The PtsH surface covered by this antibody Fv is a patch of beta strands and their connecting loops, with a helix at one side and the N-terminal segment at the other. It mixes exposed hydrophobic side chains with charged ones, many of them acidic. PtsH is a bacterial phosphocarrier protein.

The target sequence is: MTDYKILSRTTTIKNALGMHARPAAMIAKLALNATAAIWIGDGENRADASSIIDMLSLGCPKGYEVTLEAENEADMPILDSIKDIIDKGFGENLDG

The starting design is: VH: QVQLVQSGAEVKKPGASVKVSCKASGYTSTRQLIHWVRQAPGQGLEWMGYINPQRGTTKYAQNFQDRVTMTRDTSISTAYMELSRLRSDDTAVYYCAREGRGLQFGRFLEYWGQGTTVTVSS VL: DIVMSQSPSSLSASVGDRVTITCKSSQSIYSKELKRNRLAWYQQKPGKSPKLLIYWASNRASGVPDRFSGSGSGTDFTLTISSLQPEDFATYYCQQSDGGVTFGQGTKLEIK

Co-folded model of the target and the binder:
């Protein structure tokens, strides 16, 4: 389909504790406003970003590169907001 | 062991609709997309779209956008594809297929149903 | 749509032969985000469902014999069968997923 657009961003987990319940909840809160699915993953596995349990199962510690993908172009602002909180380390300690 | 079992063959007249079911068994999850792919006699594979079983959201190939509806019933692990306003060139084998665990960003289809033959004739 | 063109459309070969099937996409299907090519190869025997052989251009799927290998990047991809076995006579399809999902037209591999 020539009109499909790749709707993704990449970033790296920055906070010392990685993807635990608080970061997952922060992401899910943003993703629940989406019109379609937003995915977060490490290139092999992915989780629905609106599901805390799915995201915790990824096991993304500090330093892991993650990919965010939106299924609908209208959700790109939400995708970028999720990227921003990841880039900022979820407001958590960046050092161990 | 994931298995996808599809409903049986259908014979339809032009203008009718057909609804094909695809039941998943074995270790299953609603987190993997279910795709539909058809193959006309002697022809190649043609992607029709997918459904996200957890959310019920869909993405359809442009050629089918106005005639296809994909749905699911998660309580019985079953996906459905309905194609309306059938014409003779819709005669094909219709497959459901599920993405492999760990293959989702690639949209690579590891598990396939046995296919459902739909014949559209006057 | 990203068009996938396979070559040849058909070929005849003998058991033990090495065969190469090519697939060319109308645009690059390398995903910078995933650092991989969104390309798969499938095998289909008459009356059967397709079977995934290769994903991410070069990774063999579970249970696929090591005589099957995939290579290439960007727009040009190759499936190689190093020593044909009787069970390898089938039709082979490439598939991209970088923009929607499209399949090549197929390559029918027949016994000579």
């Amino acid at each position: 389909m020539t009109d499909y657009k790749i709707l993704s961003r990449t970033t790296t987990i920055k906070n010392a504790l990685g993807m635990h319940a608080r970061p997952a909840a922060m992401i899910a809160k943003l993703a629940l406003n989406a019109t379609a699915a937003i995915w977060i993953g490490d290139g092999e596995n992915r989780a629905d970003a609106s599901s805390i349990i799915d995201m915790l199962s990824l096991g993304c510690p500090k330093g892991y590169e993650v990919t965010l993908e939106a299924e609908n172009e209208a959700d790109m602002p939400i995708l970028d907001s999720i990227k921003d909180i990841i880039d900022k380390g979820f407001g958590e300690n960046l050092d161990g | 062991q994931v298995q996808l079992v599809q409903s049986g063959a259908e014979v339809k007249k032009p203008g009718a609709s057909v609804k094909v079911s695809c039941k998943a068994s074995g270790y299953t999850s609603t987190r993997q997309l279910i795709h539909w792919v058809r193959q006309a006699p002697g022809q190649g594979l043609e992607w029709m779209g997918y459904i996200n079983p957890q959310r019920g959201t869909t993405k359809y190939a442009q050629n089918f956008q106005d005639r296809v509806t994909m749905t699911r019933d998660t309580s019985i692990s079953t996906a459905y594809m309905e194609l309306s306003r059938l014409r003779s060139d819709d005669t094909a084998v219709y497959y459901c297929a599920r993405e492999g665990r760990g293959l989702q960003f690639g949209r690579f289809l590891e598990y396939w149903g046995q296919g459902t033959t739909v014949t559209v004739s006057s | 749509d990203i068009v996938m063109s396979q070559s040849p459309s058909s070929l005849s070969a003998s058991v033990g032969d090495r065969v190469t099937i090519t697939c060319k996409s109308s645009q690059s299907i390398y995903s910078k985000e995933l650092k991989r090519n969104r390309l798969a190869w499938y095998q289909q025997k008459p009356g059967k469902s397709p079977k995934l052989l290769i994903y991410w251009a070069s990774n063999r799927a579970s249970g696929v014999p090591d005589r099957f290998s995939g290579s290439g990047s960007g727009t040009d991809f190759t499936l190689t069968i190093s020593s044909l076995q009787p069970e390898d006579f089938a039709t082979y399809y490439c598939q991209q997923s970088d923009g929607g999902v499209t399949f090549g037209q197929g390559t029918k591999l027949e016994i000579k």

All structures and effects on binding described here come from computation, and none has been measured. Binder residues are marked HC (heavy chain) or LC (light chain) and numbered sequentially along each chain, and unmarked residues belong to PtsH. Each variant is made from, and compared with, the working design, meaning the best one up to that point.

Mutating HC arginine 55 to tryptophan, in CDR-H2, is predicted to be advantageous. The arginine forms a salt bridge with Asp48, hydrogen bonds to Ser50 and the Ala36 backbone, and rests against Ala37. The tryptophan keeps a hydrogen bond to Asp48 and lies along the loop from Ala34 to Ala37, whose small side chains probably leave room for a flat ring. Elsewhere, HC Asn52 gains contact with Glu71 and HC Lys59 leaves Tyr4. This becomes the working design.

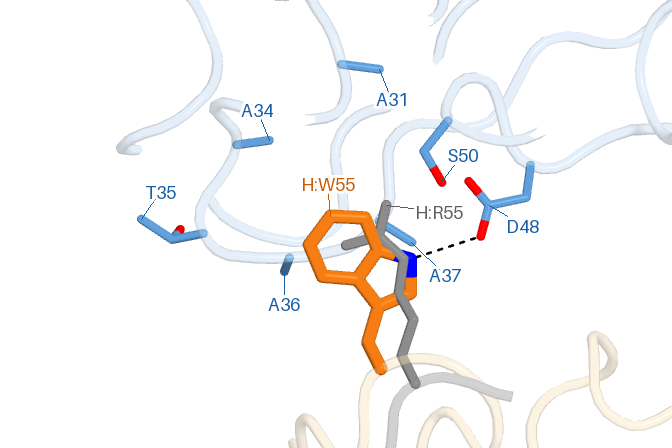
HC arginine 55 to tryptophan near Ala34 to Ala37, Asp48 and Ser50, with the old side chain gray, the new one orange and target residues blue. Only one of the repeated predictions is pictured each time, with dashes for its possible hydrogen bonds; the text goes by what most predictions agree on, which may be fewer bonds.

A variant combining HC arginine 31 to tyrosine, HC tyrosine 50 to asparagine, HC arginine 107 to tyrosine and LC aspartate 98 to valine underperforms badly in silico. It yields no reliable structure. Removing the salt bridges from HC Arg31 to Asp54 and from HC Arg107 to Glu69 is a plausible cause, though no single mutation can be blamed.

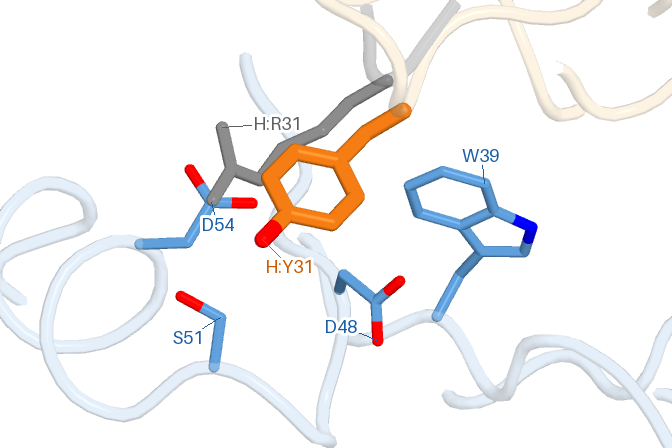
HC arginine 31 to tyrosine, with Trp39, Asp48, Ser51 and Asp54.

Together, HC arginine 31 to methionine, HC tryptophan 55 to phenylalanine, HC phenylalanine 105 to tyrosine and LC aspartate 98 to leucine are predicted to be severely damaging. The binding geometry is uncertain, but methionine cannot keep the Asp54 salt bridge, and phenylalanine has no side-chain donor for Asp48. The tyrosine also adds a hydroxyl to a ring that sits among Trp39, Gly41, Arg46, Thr67 and Glu69.

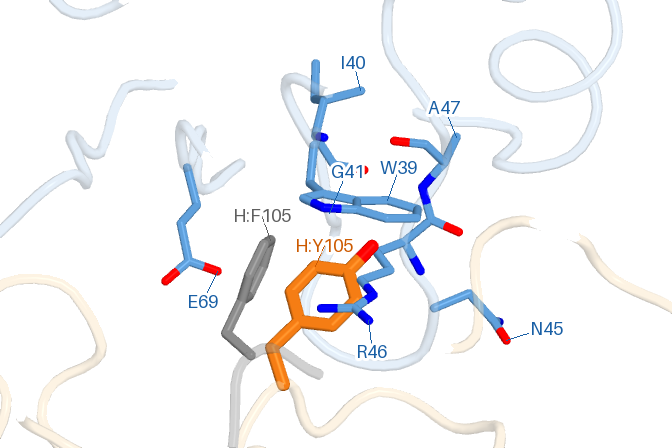
HC phenylalanine 105 to tyrosine, laid onto the earlier design's pose near Trp39, Gly41, Arg46 and Glu69.

On its own, LC aspartate 98 to isoleucine in CDR-L3 is predicted to be tolerated. The aspartate only grazes Tyr4, whereas the isoleucine settles against Ile6, and LC Ile2 picks up Tyr4. The extra hydrophobic contact brings no clear gain, so the mutation is not kept.

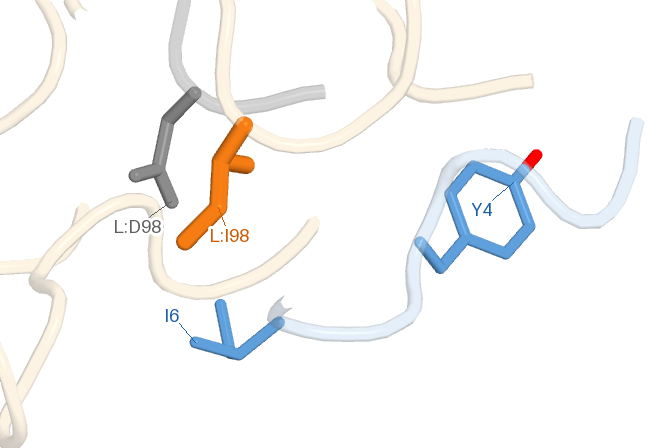
LC aspartate 98 to isoleucine beside Tyr4 and Ile6.

With HC glycine 106 to serine, in CDR-H3, the variant outperforms the working design in silico. The glycine has no stable contact, while the serine hydrogen bonds to Glu69. The backbones of HC Gly100 and HC Arg101 now hydrogen bond to Arg46, and HC Leu103 meets Gly41. In exchange, HC Phe105 leaves Trp39 and Gly41, and HC Thr57 loses its bond to Glu71. Serine may therefore help both through its hydroxyl and by favoring a different loop shape. It is carried forward.

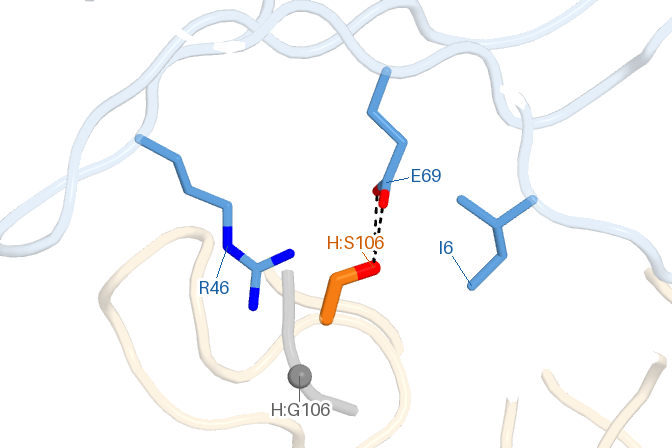
HC glycine 106 to serine, with Ile6, Arg46 and Glu69.

Changing HC leucine 103 to aspartate, in the same loop, is predicted to be highly damaging. The leucine lies against Gly41, Arg46 and Thr67, and its backbone pairs with that of Asp42. The aspartate makes no lasting contact, the binder shifts, and both backbone bonds to Arg46 disappear. A short, charged group probably cannot replace a hydrophobic anchor on this acidic surface.

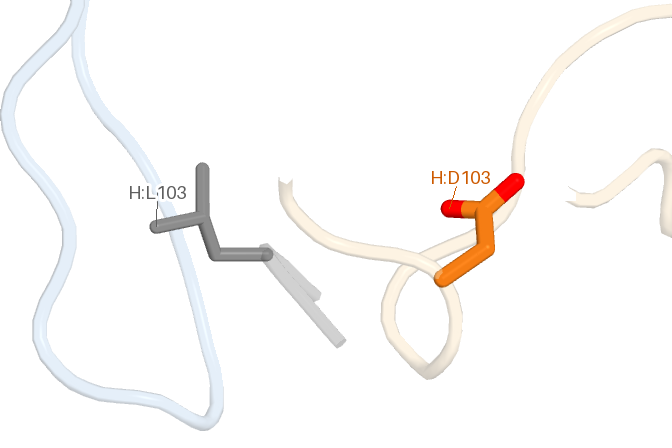
HC leucine 103 to aspartate, with the old binder laid onto the new pose and no target residue near enough to draw.

LC glycine 100 to serine, in CDR-L3, is predicted to be tolerated, with no real change. The glycine brushes Tyr4 and Lys5, and the serine just as lightly brushes Asp3 and Tyr4. The working design keeps its glycine.

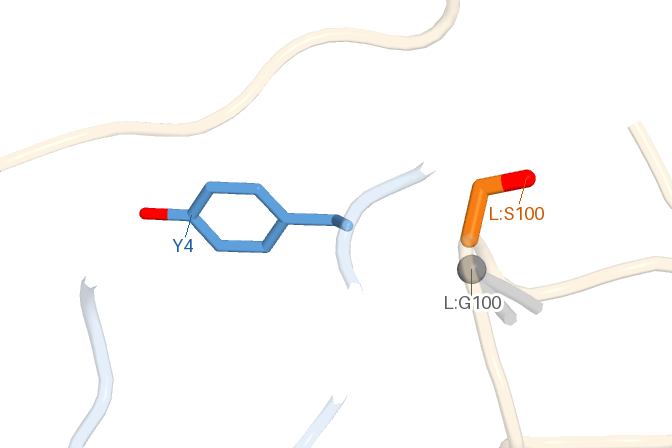
LC glycine 100 to serine next to Tyr4.

The variant with LC aspartate 98 to glycine underperforms in silico. In the current working design, this aspartate forms a salt bridge with Lys5. Glycine hardly reaches the lysine, so the lost charge pair is the likely cost.

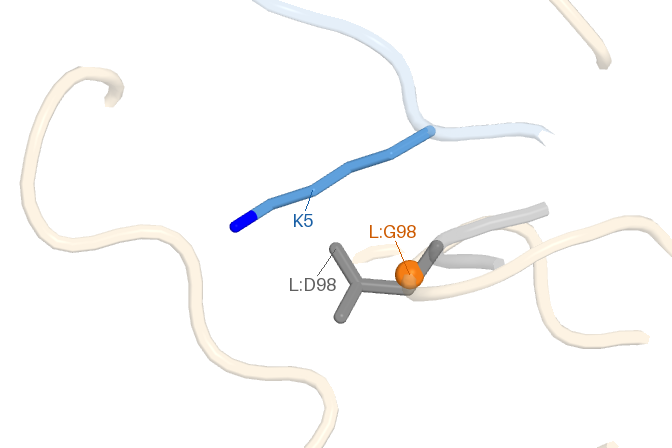
LC aspartate 98 to glycine next to Lys5.

Mutating HC glycine 102 to leucine, in CDR-H3, is predicted to be very damaging. The glycine skims the target loop from Asp42 to Arg46. Leucine makes contact with Glu44, but the binder moves. Despite new contacts from HC Thr57 and HC Gln104, it loses the two backbone bonds to Arg46 and the contact of HC Leu103 with Gly41. There seems to be too little room here for a bulky side chain.

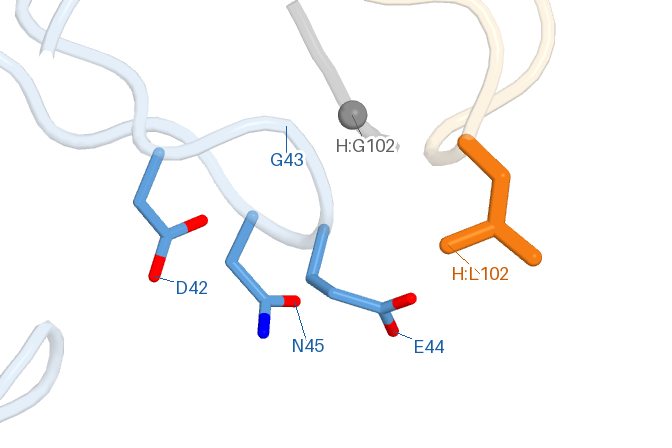
HC glycine 102 to leucine beside Asp42, Gly43, Glu44 and Asn45.

HC serine 106 to glutamate underperforms by a wide margin in silico. No dependable complex emerges, but the mutation replaces a hydrogen bond donor to Glu69 with a longer, negative side chain that would be expected to repel it.

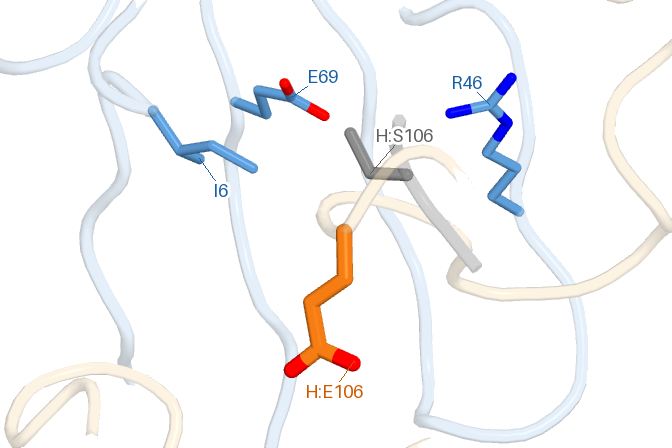
HC serine 106 to glutamate, with Ile6, Arg46 and Glu69.

Combining HC glycine 102 to alanine, HC phenylalanine 105 to tryptophan, LC serine 97 to asparagine and LC aspartate 98 to glutamate is predicted to be damaging. The alanine touches Glu44, while the tryptophan and asparagine lose the faint contacts of their predecessors. The glutamate keeps the charge but not the Lys5 salt bridge. HC Leu103 also loses its backbone bond to Asp42, although LC Gly100 gains one to Tyr4. Either lost bond could contribute.

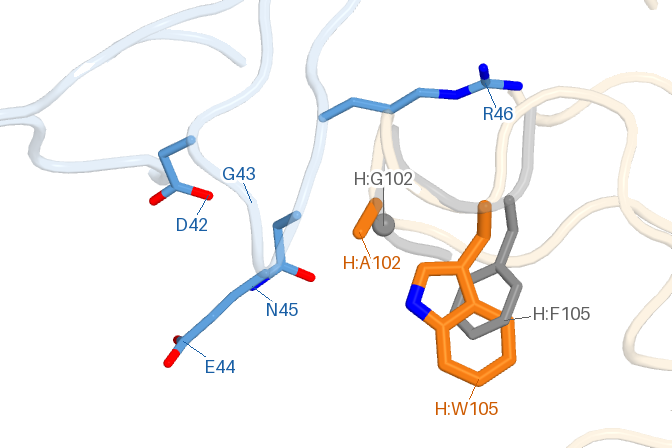
HC glycine 102 to alanine and HC phenylalanine 105 to tryptophan, with target residues Asp42 to Arg46.

Changing HC glutamine 104 to leucine, in CDR-H3, is predicted to be severely damaging. The glutamine rests on Gly43 and hydrogen bonds to its backbone. Leucine's side chain cannot make that bond, which may explain the result, though the variant cannot be placed reliably.

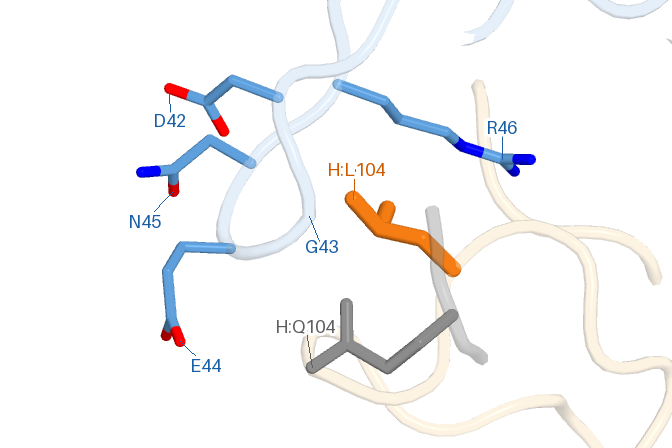
HC glutamine 104 to leucine, with Gly43 and its neighbors from Asp42 to Arg46.

With LC aspartate 98 to arginine, the design underperforms heavily in silico. The arginine lies against Ile6, but the Lys5 salt bridge is gone and LC Glu33 loses contact with Ser8. A positive charge near the lysine could explain why this costs more than glycine does.

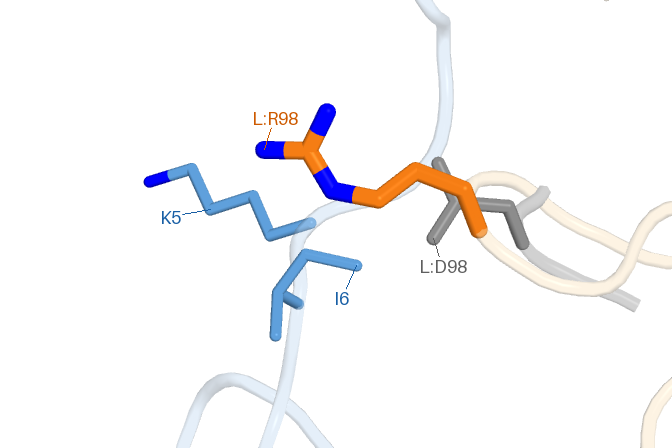
LC aspartate 98 to arginine beside Lys5 and Ile6.

HC glycine 102 to aspartate is predicted to be strongly damaging. The modelled complex is too uncertain to give new contacts. Crowding is a plausible cause, perhaps compounded by repulsion from Asp42 and Glu44, both close to the original glycine.

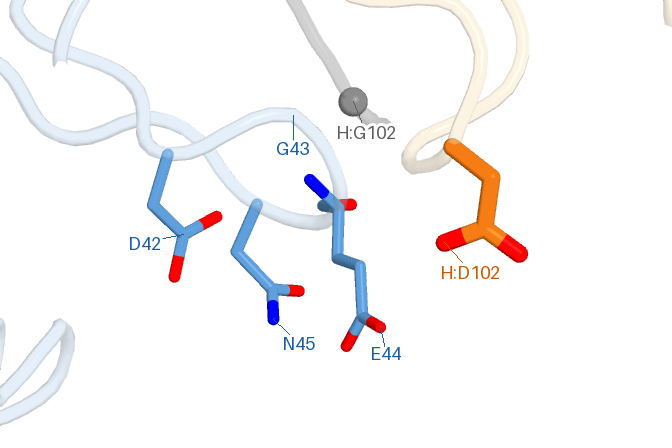
HC glycine 102 to aspartate beside Asp42, Gly43, Glu44 and Asn45.

A variant carrying HC glycine 102 to glutamate, HC glutamine 104 to valine, LC arginine 38 to alanine and LC glycine 100 to proline greatly underperforms in silico. It has no trustworthy structure. It introduces an acid near the acidic loop and removes the side chains that bond to Gly43 and lean on Ile6, and these effects cannot be separated.

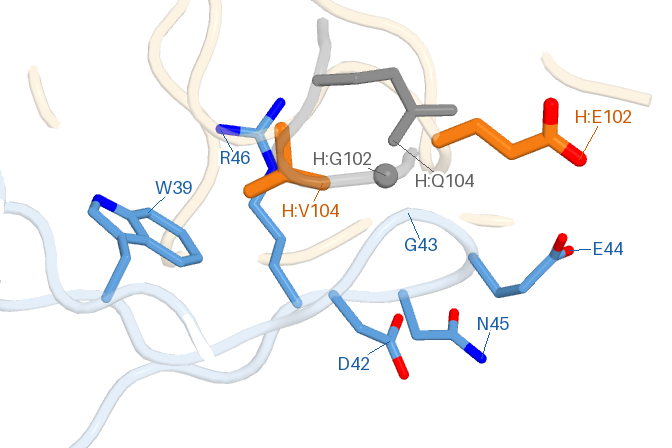
HC glutamine 104 to valine and HC glycine 102 to glutamate, laid onto the earlier design's pose near Trp39 and Asp42 to Arg46.

The set of HC tryptophan 55 to isoleucine, HC glutamate 99 to aspartate, HC glutamine 104 to tyrosine and LC glutamate 33 to histidine is predicted to be highly damaging. All four original residues make contacts, including the salt bridge from HC Glu99 to Arg46, which a shorter aspartate might struggle to keep. With the binder's placement uncertain, the cause stays open.

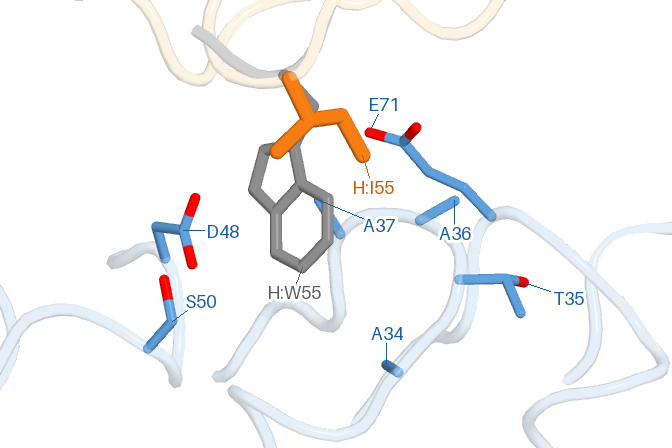
HC tryptophan 55 to isoleucine, laid onto the earlier design's pose near Ala34 to Ala37, Asp48 and Glu71.

Made together, HC glutamine 32 to tyrosine, HC glutamine 54 to isoleucine, HC tryptophan 55 to phenylalanine and HC serine 106 to tryptophan underperform sharply in silico. The two glutamines have only glancing contacts, so suspicion falls more on replacing the residues that hydrogen bond to Asp48 and Glu69. There is no reliable structure to check this against.

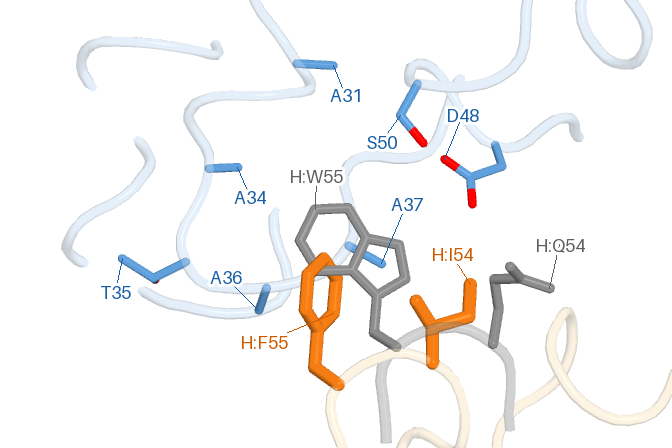
HC tryptophan 55 to phenylalanine and HC glutamine 54 to isoleucine, with Ala34 to Ala37, Asp48 and Ser50.

Combining HC tryptophan 55 to arginine, LC serine 31 to aspartate, LC lysine 32 to serine and LC glycine 100 to serine is predicted to be advantageous. The arginine trades the ring's broad contact for the Asp48 salt bridge and hydrogen bonds to Ser50 and the Ala36 backbone. In CDR-L1, where neither old residue has a stable contact, LC Asp31 now rests on Ile6 and LC Ser32 grazes it. LC Ser100 makes no lasting contact. Elsewhere, HC Arg31 gains hydrogen bonds to Ser57 and the Arg46 backbone, while HC Thr57 leaves Ala36. No one mutation can take the credit, particularly as tryptophan outperforms arginine when tested alone in the starting design. All four are kept.

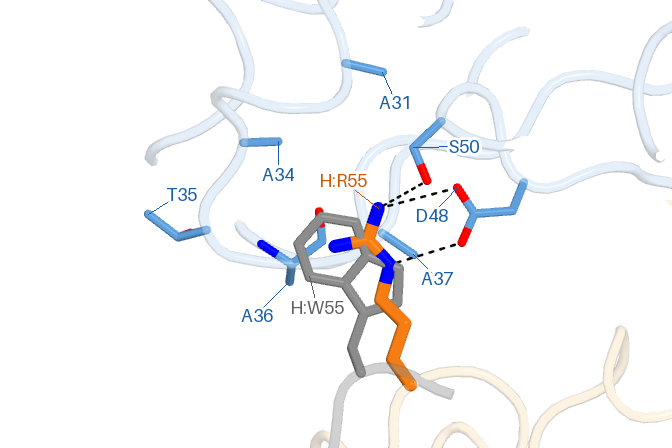
HC tryptophan 55 to arginine, with Ala34 to Ala37, Asp48 and Ser50.

That variant is the best overall, and it far outperforms the start in silico, with a confidently modelled interface. Its net mutations are HC glycine 106 to serine, LC serine 31 to aspartate, LC lysine 32 to serine and LC glycine 100 to serine.

Its sequence is: VH: QVQLVQSGAEVKKPGASVKVSCKASGYTSTRQLIHWVRQAPGQGLEWMGYINPQRGTTKYAQNFQDRVTMTRDTSISTAYMELSRLRSDDTAVYYCAREGRGLQFSRFLEYWGQGTTVTVSS VL: DIVMSQSPSSLSASVGDRVTITCKSSQSIYDSELKRNRLAWYQQKPGKSPKLLIYWASNRASGVPDRFSGSGSGTDFTLTISSLQPEDFATYYCQQSDGSVTFGQGTKLEIK

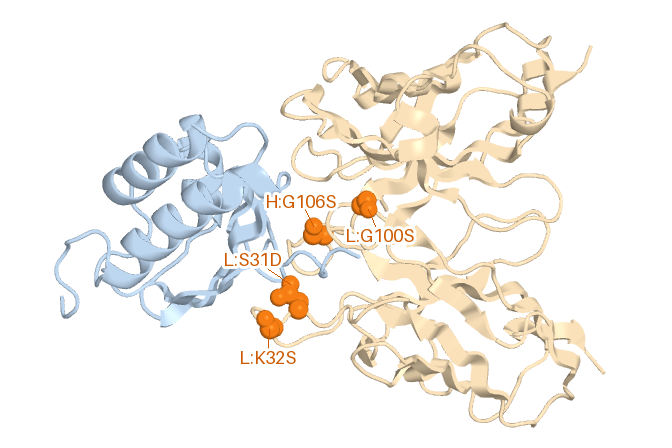
The whole final complex, with the target pale blue, the binder pale orange and side chains that differ from the start as orange spheres.

For this target, the predictions favor a CDR-H3 that fits closely against the stretch from Trp39 to Arg46 and reaches Glu69. That means glycine at HC 102, a hydrophobic leucine at HC 103, a hydrogen-bonding glutamine at HC 104 and a small donor, serine, at HC 106. HC Glu99 and the loop's backbone hold Arg46.

Around this core, the best model pairs arginines with target acids: HC Arg31 with Asp54, HC Arg55 with Asp48, and both HC Arg107 and LC Arg38 with Glu69. Tryptophan, which also hydrogen bonds to Asp48, is a workable alternative at HC 55. The light chain covers Tyr4, Ile6, Ser8 and Arg9, mainly through CDR-L1. At LC 98, aspartate is favored over glycine and especially arginine, although its partner varies between Lys5 and Tyr4, and isoleucine is tolerated in an earlier background.

The predictions argue against acids at HC 102, 103 or 106, bulk at HC 102, a purely hydrophobic side chain at HC 104, and replacing several established polar contacts at once.